The target is an MmoB/DmpM family protein from Nevskiaceae.

Target sequence: MSDVTSAIWKESHKVTAKLINGADAEAIAAVMSAAHPDLVVKDFGSYLALERERELIFRLADIAEELGHKFEVPDFLTVLASYTGQVDVQDDTVSITEFAA

Starting binder sequence: SKEEAIRKFKELHAQIAEDDVKDIREEYGDDVKITQTPPYFSVKFDKDKNRYEVTGVQIIIPRKGGRVGANPILMLYYIPN

In silico complex, binder last:
């Protein structure tokens, strides 16, 4: 019974972030895709969905370099429309990690 | 205008919330229980950027067996002058 239940219930370690589309979201997706070959990016027009196993770590300095201007936590939170996971905000990073089981 | 900022934000929020529910059902199956709070919106004027900013929150919770998650929707939107 437990083995069948495990097969029916996919164990999911997937973490997602949906970003309001625009120059910021495009830069974020570019930085994240270059850093993480396993990242899935889906473009829905009005927003981009980023999906990855276990964690998404957004390094704001890298995003700022891609944009060519400052990009800080408040700017990132303006773009982040929805997410799944636990958000941890530091001075230079925003991390979204899987929930503990 | 302020009213236009709120309207555009609510439209985008509704689209993304609908897609979040769809994603939950694709991930966990159609029999998952989904609890949604009513959305809460607030508006402020950001004088540094000279624009209205609308923020909002809605919690969408998938429940099935022992799996529980909180999927807060943090919506920030602005209309540039």

All structures and outcomes described here come from computation, and none has been measured in an experiment.

The first round swaps Leu74 to Asp in the binder's fourth strand, where the leucine only grazes the target's Ala81 and Ser82. Predicted binding is improved, and Asp74 is carried forward. The binder shifts, forming backbone hydrogen bonds from Asp74 to target Ala81 and from Pro72 to target Tyr83. Its Asn71 gains a hydrogen bond to target Thr84, while its Gln15 loses one to Ser46. The benefit probably comes from better pairing between binder and target strands.

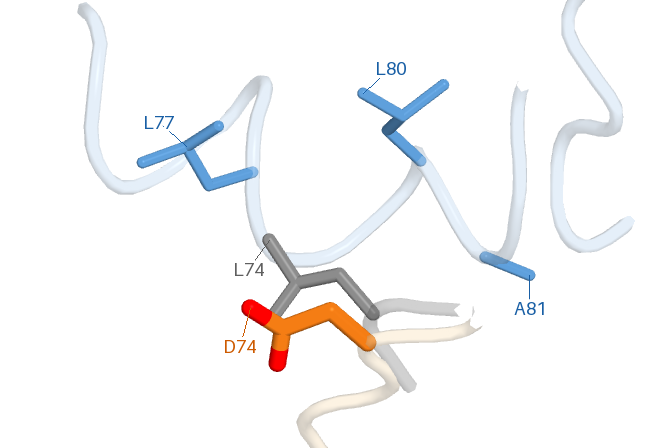
Leu74 to Asp near target Leu77, Leu80 and Ala81, with the old side chain gray, the new one orange and target residues blue. The close-ups each come from a single predicted structure, whose polar contacts are dashed; the text goes by what most predictions agree on, which may be fewer bonds.

Round two changes Asp20 to Asn in the binder's first helix. The aspartate makes a salt bridge with target Lys18 and a hydrogen bond with Ser82. The variant scores below the best design so far and is dropped. Asn20 hydrogen bonds to both partners, but a neutral amide cannot form the salt bridge, which suggests that charge matters here. The backbone bond from binder Pro72 to target Tyr83 also goes.

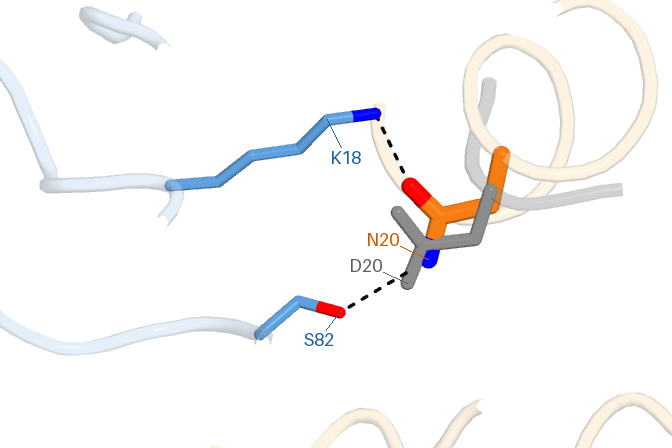
Asp20 to Asn, with target Lys18 and Ser82.

Round three tries Asp20 to Glu, again replacing the binder's link to target Lys18 and Ser82. This design ranks far worse, and the prediction cannot place it reliably on the target. Since glutamate keeps the charge but is one methylene longer, the site seems to demand a short reach too.

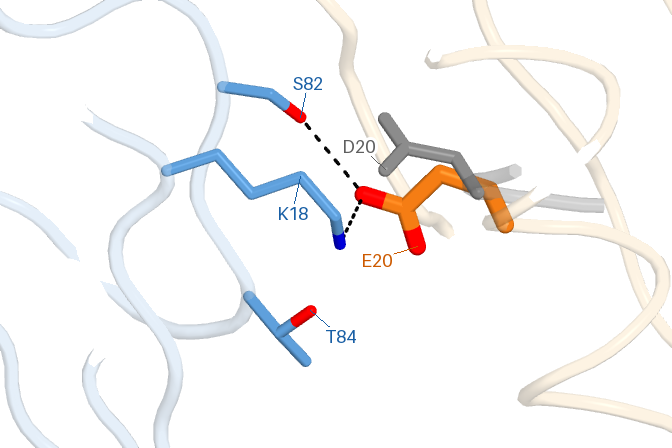
Asp20 to Glu, with target Lys18, Ser82 and Thr84.

Round four combines Asp23 to Glu in the first helix with Arg67 to Gln in a binder loop. Asp23 forms a salt bridge with target Lys18, and Arg67 rests against target Trp9. The pair comes out behind in the prediction. Glu23 keeps the salt bridge but lies near the target's Glu51, where like charges may repel. Gln67 leaves Trp9 and just brushes target Thr5, and binder Pro72 loses its backbone bond. Either swap could be responsible.

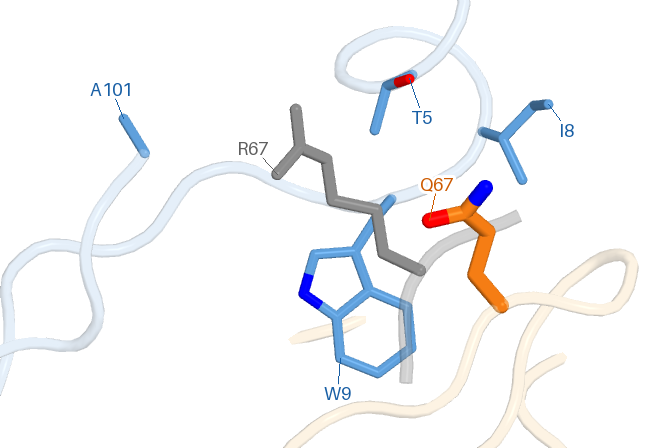
Arg67 to Gln, with target Thr5, Ile8, Trp9 and Ala101.

In round five, the binder's fourth strand takes Pro72 to His and Ile73 to Val. Pro72 lies against target Tyr83 and bonds to its backbone, while Ile73 contacts target Ser82. The result scores far above the best design so far, and both swaps are kept. His72 preserves the Tyr83 contacts and adds a hydrogen bond to target Ser82 involving the backbone, while Val73 makes only light contact. Binder Ala70 and Leu76 settle against target Phe99 and Thr78, respectively, though Asn71 lets go of Thr84. Proline lacks a backbone NH and restricts strand geometry, so its removal may ease pairing, but the credit cannot be divided between the swaps.

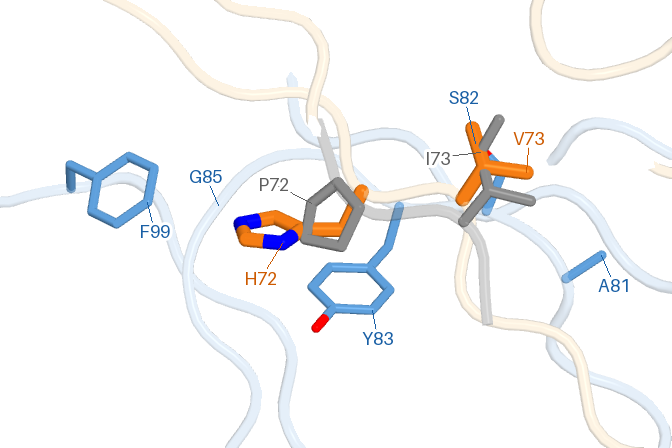
Pro72 to His and Ile73 to Val, with target Ala81, Ser82, Tyr83, Gly85 and Phe99.

Round six pairs Glu27 to His in the first helix with Leu76 to Phe in the fourth strand. Glu27 hydrogen bonds to target Ser12 and forms a salt bridge with Lys14; Leu76 nestles against Leu77 and Thr78 of a target helix. Predicted binding is greatly reduced. His27 holds Ser12 but gives up the salt bridge, and Phe76 only skims the leucine's partners. Lost charge, a poorly fitting ring or both could explain the drop.

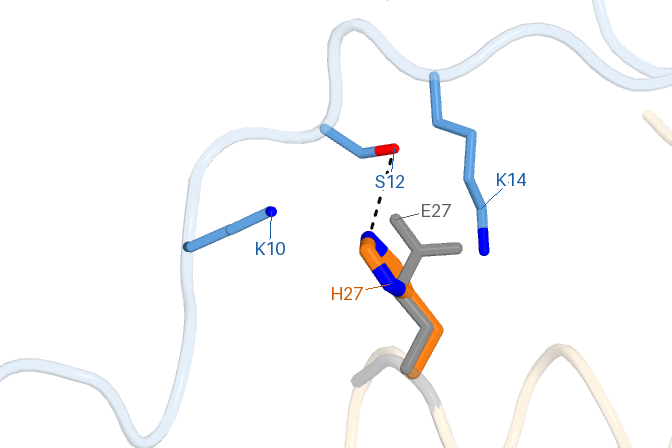
Glu27 to His, with target Lys10, Ser12 and Lys14.

Round seven makes the swaps Gln15 to Phe and Leu76 to Ile. In the binder's first helix, Gln15 lightly touches target Ser46 and Tyr47, while Leu76 sits against target Leu77 and Thr78. The design falls far behind in the prediction. Phe15 leans on Tyr47, but Ile76 retains only Thr78, and binder His72 loses its bond to target Ser82. Isoleucine branches closer to the backbone and may fit less well, although Phe15 could also be at fault.

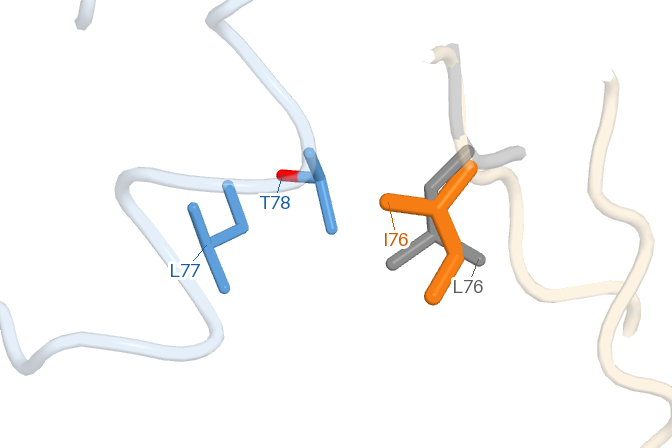
Leu76 to Ile, with target Leu77 and Thr78.

Round eight joins Leu12 to Asn with Leu76 to Phe. Leu12, in the binder's first helix, makes a hydrophobic contact with target Ile20, and Leu76 meets target Leu77 and Thr78. The variant ranks far worse. Polar Asn12 finds no lasting partner, and Phe76 moves to target Ala81. The binder shifts so that Val73 replaces His72 in pairing with target Tyr83. Losing both leucine contacts plausibly disturbs the strand alignment.

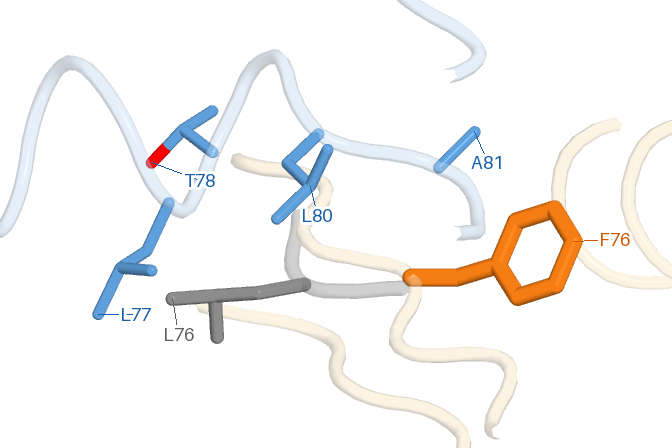
Leu76 to Phe, with target Leu77, Thr78, Leu80 and Ala81.

Round nine brings Asp20 to Leu and Lys64 to Glu. Asp20 engages target Lys18 and Ser82, and Lys64, in a binder loop, lies against target Trp9. Together they score far below the best design so far. Leu20 touches target Lys18 and Tyr47 but offers neither charge nor side-chain hydrogen bonds, and Glu64 has no stable contact. An aromatic ring generally suits a positive neighbor better than a negative one, so both swaps may cost something.

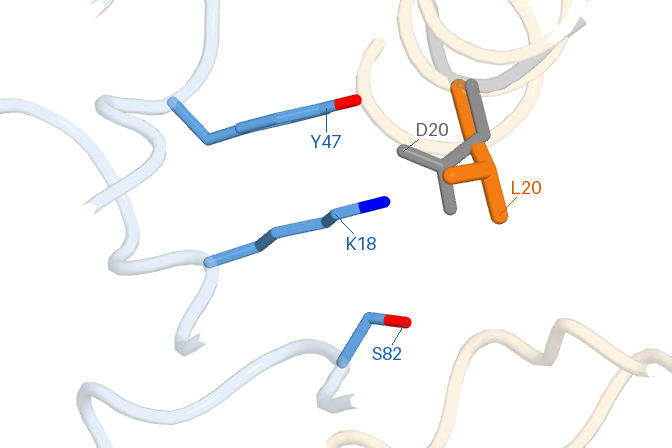
Asp20 to Leu, with target Lys18, Tyr47 and Ser82, and the old binder laid onto the new pose.

Round ten swaps Ile59 to Thr in the binder's third strand, where the isoleucine has no persistent contact with the target. The design comes out ahead in the prediction, and Thr59 stays. The threonine has no such contact either. Elsewhere, binder Arg67 meets target Phe99 and binder Val73 meets target Ser82, while His72 loses its bond to that serine. The effect is presumably indirect, and the contacts do not explain it.

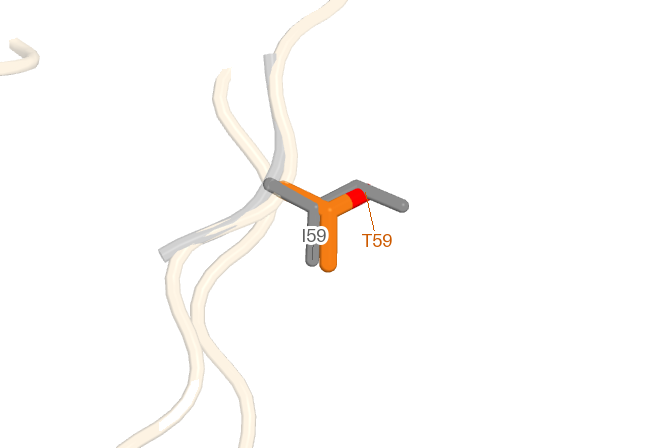
Ile59 to Thr, with no target residue near enough to be drawn.

Round eleven combines Asp20 to Tyr with Ala70 to Arg. Asp20 holds target Lys18 and Ser82, while Ala70, in the fourth strand, shares a backbone hydrogen bond with target Gly85. Predicted binding is sharply reduced. Tyr20 makes only glancing contact with target Lys18 and Thr84, and binder Asp23 also loses its salt bridge to Lys18. Arg70 lies against target Phe99 without the Gly85 bond. Stripping the lysine of its acidic partners is a likely cost, though Arg70 may contribute.

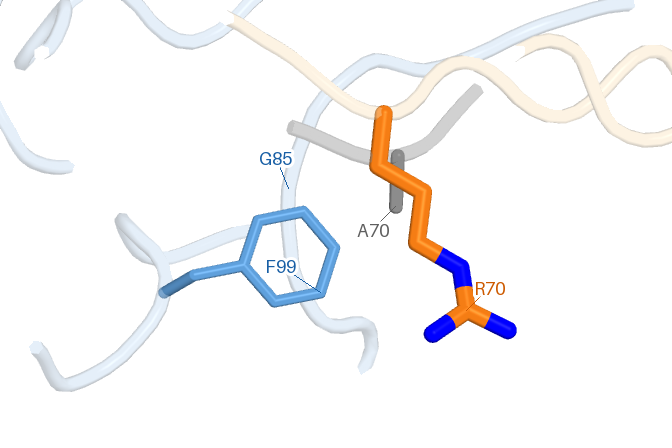
Ala70 to Arg, with target Gly85 and Phe99.

Round twelve tests Asp19 to Ala in the first helix and Asn71 to Ser in the fourth strand. Asp19 rests on target Tyr47 and hydrogen bonds to it, whereas Asn71 is only loosely in touch with target Tyr83 and Thr84. This version ranks worse. Ala19 still touches Tyr47 but cannot make the hydrogen bond, and Ser71 remains peripheral. The missing bond is a plausible cause, though binder contacts with target Ser12 and Phe99 also thin out.

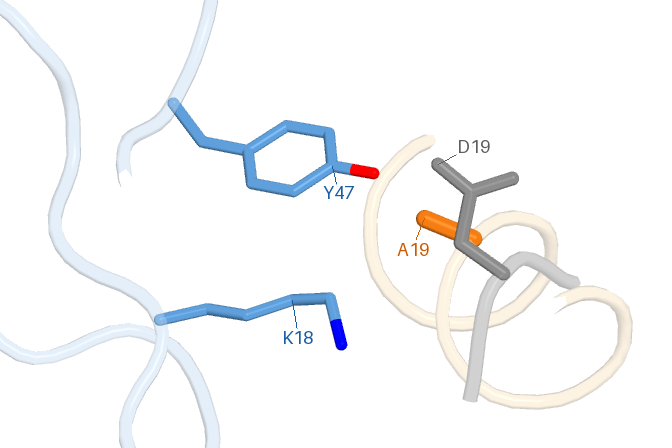
Asp19 to Ala, with target Lys18 and Tyr47.

In round thirteen, the swaps are Tyr28 to Ser in the first helix and Gly69 to Trp in a binder loop. Tyr28 lies against target Ser12, and Gly69 grazes target Phe99. The variant scores below the best design so far. Ser28 contacts target Trp9 instead, and Trp69 meets Phe99 as binder Arg67 leaves it for the backbone of target Ser12. The tryptophan may merely trade one contact for another, but the cause of the decline is unclear.

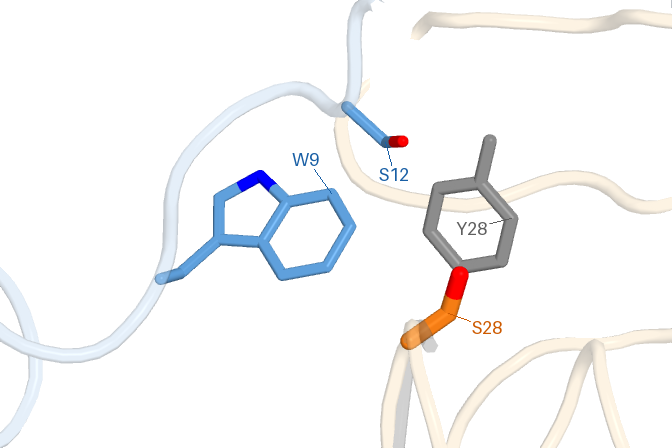
Tyr28 to Ser, with target Trp9 and Ser12.

Round fourteen makes a single swap, Glu27 to Leu, at the binder's link to target Ser12 and Lys14. It comes out far behind in the prediction. Leu27 still touches Ser12, but the hydrogen bond and salt bridge vanish, as does the backbone bond from binder Ala70 to target Gly85. Nonpolar contact alone seems a poor substitute for a carboxylate here.

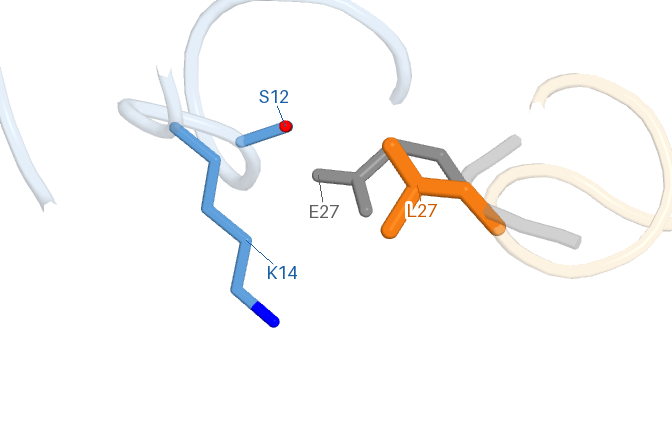
Glu27 to Leu, with target Ser12 and Lys14.

Round fifteen takes Asp20 to Tyr by itself, replacing the binder residue that spans target Lys18 and Ser82. The design ranks far worse. Tyr20 again only brushes target Lys18 and Thr84, binder Asp23 loses its salt bridge, and binder Glu27 separates from target Ser12. The tyrosine is thus enough for a large drop without Arg70, probably because its bulky, uncharged ring unsettles neighboring helix contacts.

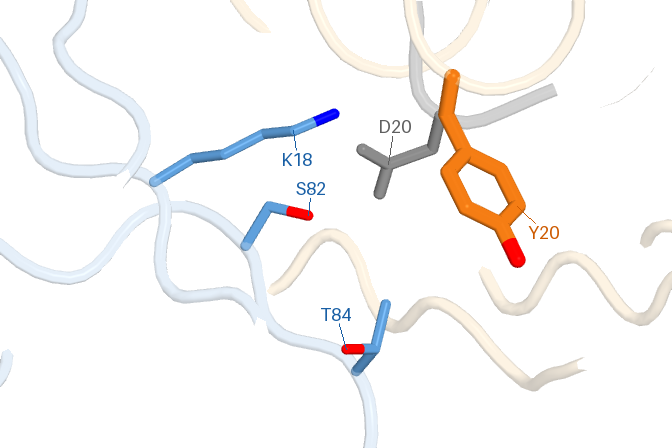
Asp20 to Tyr, with target Lys18, Ser82 and Thr84.

Round sixteen introduces Ile16 to Glu and Asp19 to Glu in the binder's first helix. Both original residues lie against target Tyr47, and Asp19 also hydrogen bonds to it. The pair scores far below the best design so far, with no trustworthy arrangement of the complex. A charge in place of hydrophobic Ile16, or a longer acid at position 19, may spoil the fit around the tyrosine.

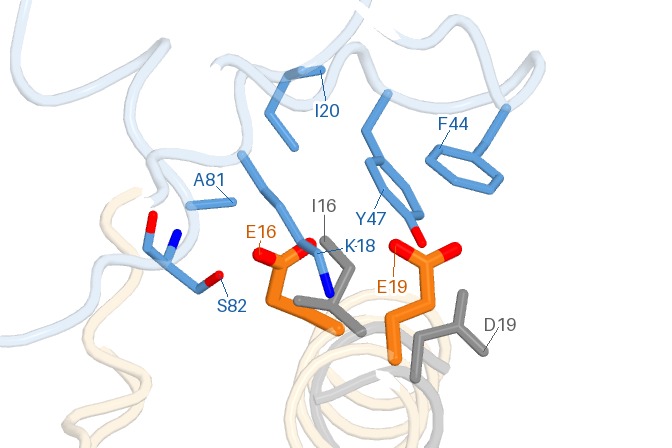
Ile16 to Glu and Asp19 to Glu, laid onto the earlier design's pose, with target Lys18, Ile20, Phe44, Tyr47, Ala81 and Ser82.

Round seventeen swaps Glu27 to Lys, reversing the charge of the binder residue that engages target Ser12 and Lys14. Predicted binding is much reduced. Lys27 abandons both partners and makes only faint contact with target Glu51. Repulsion from Lys14 may play a part, but what lysine shares with histidine and leucine here is the absence of the salt bridge.

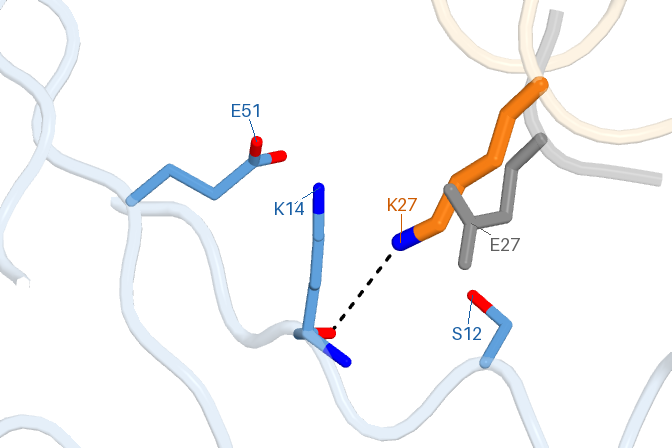
Glu27 to Lys, with target Ser12, Lys14 and Glu51.

The best design overall is that of round ten, carrying Ile59 to Thr, Pro72 to His, Ile73 to Val and Leu74 to Asp. It ranks far better than the start, and its interface is predicted with confidence.

Final binder sequence: SKEEAIRKFKELHAQIAEDDVKDIREEYGDDVKITQTPPYFSVKFDKDKNRYEVTGVQTIIPRKGGRVGANHVDMLYYIPN

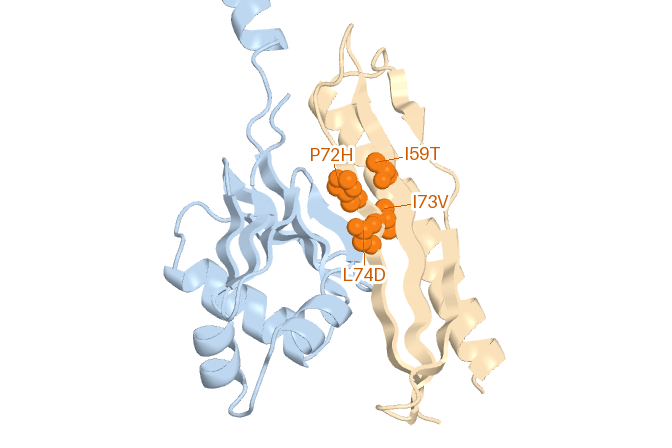
The final complex, with the target pale blue, the binder pale orange and side chains that differ from the start as orange spheres.

The predictions favor a binder whose first helix presents acids to the target's lysines. The clearest needs are a short aspartate at position 20 for target Lys18 and Ser82, and glutamate at 27 for Lys14 and Ser12. Evidence from paired swaps also supports Asp23 for target Lys18, hydrophobic Leu12 for target Ile20, Ile16 with Asp19 around target Tyr47, and Lys64 beside target Trp9.

They also favor a fourth strand that pairs with the target's backbone, with binder Ala70, His72 and Asp74 bonding to target Gly85, Tyr83 and Ala81, respectively. His72 and Asp74 also lie against Tyr83, Val73 touches target Ser82, and leucine at 76 appears to suit target Leu77 and Thr78. Thr59 is preferred without direct contact. The changes to avoid are removing the charge at 20 or 27, lengthening the acid at 20 and, less certainly, making 12 or 16 polar, keeping proline at 72 or altering the shape of Leu76.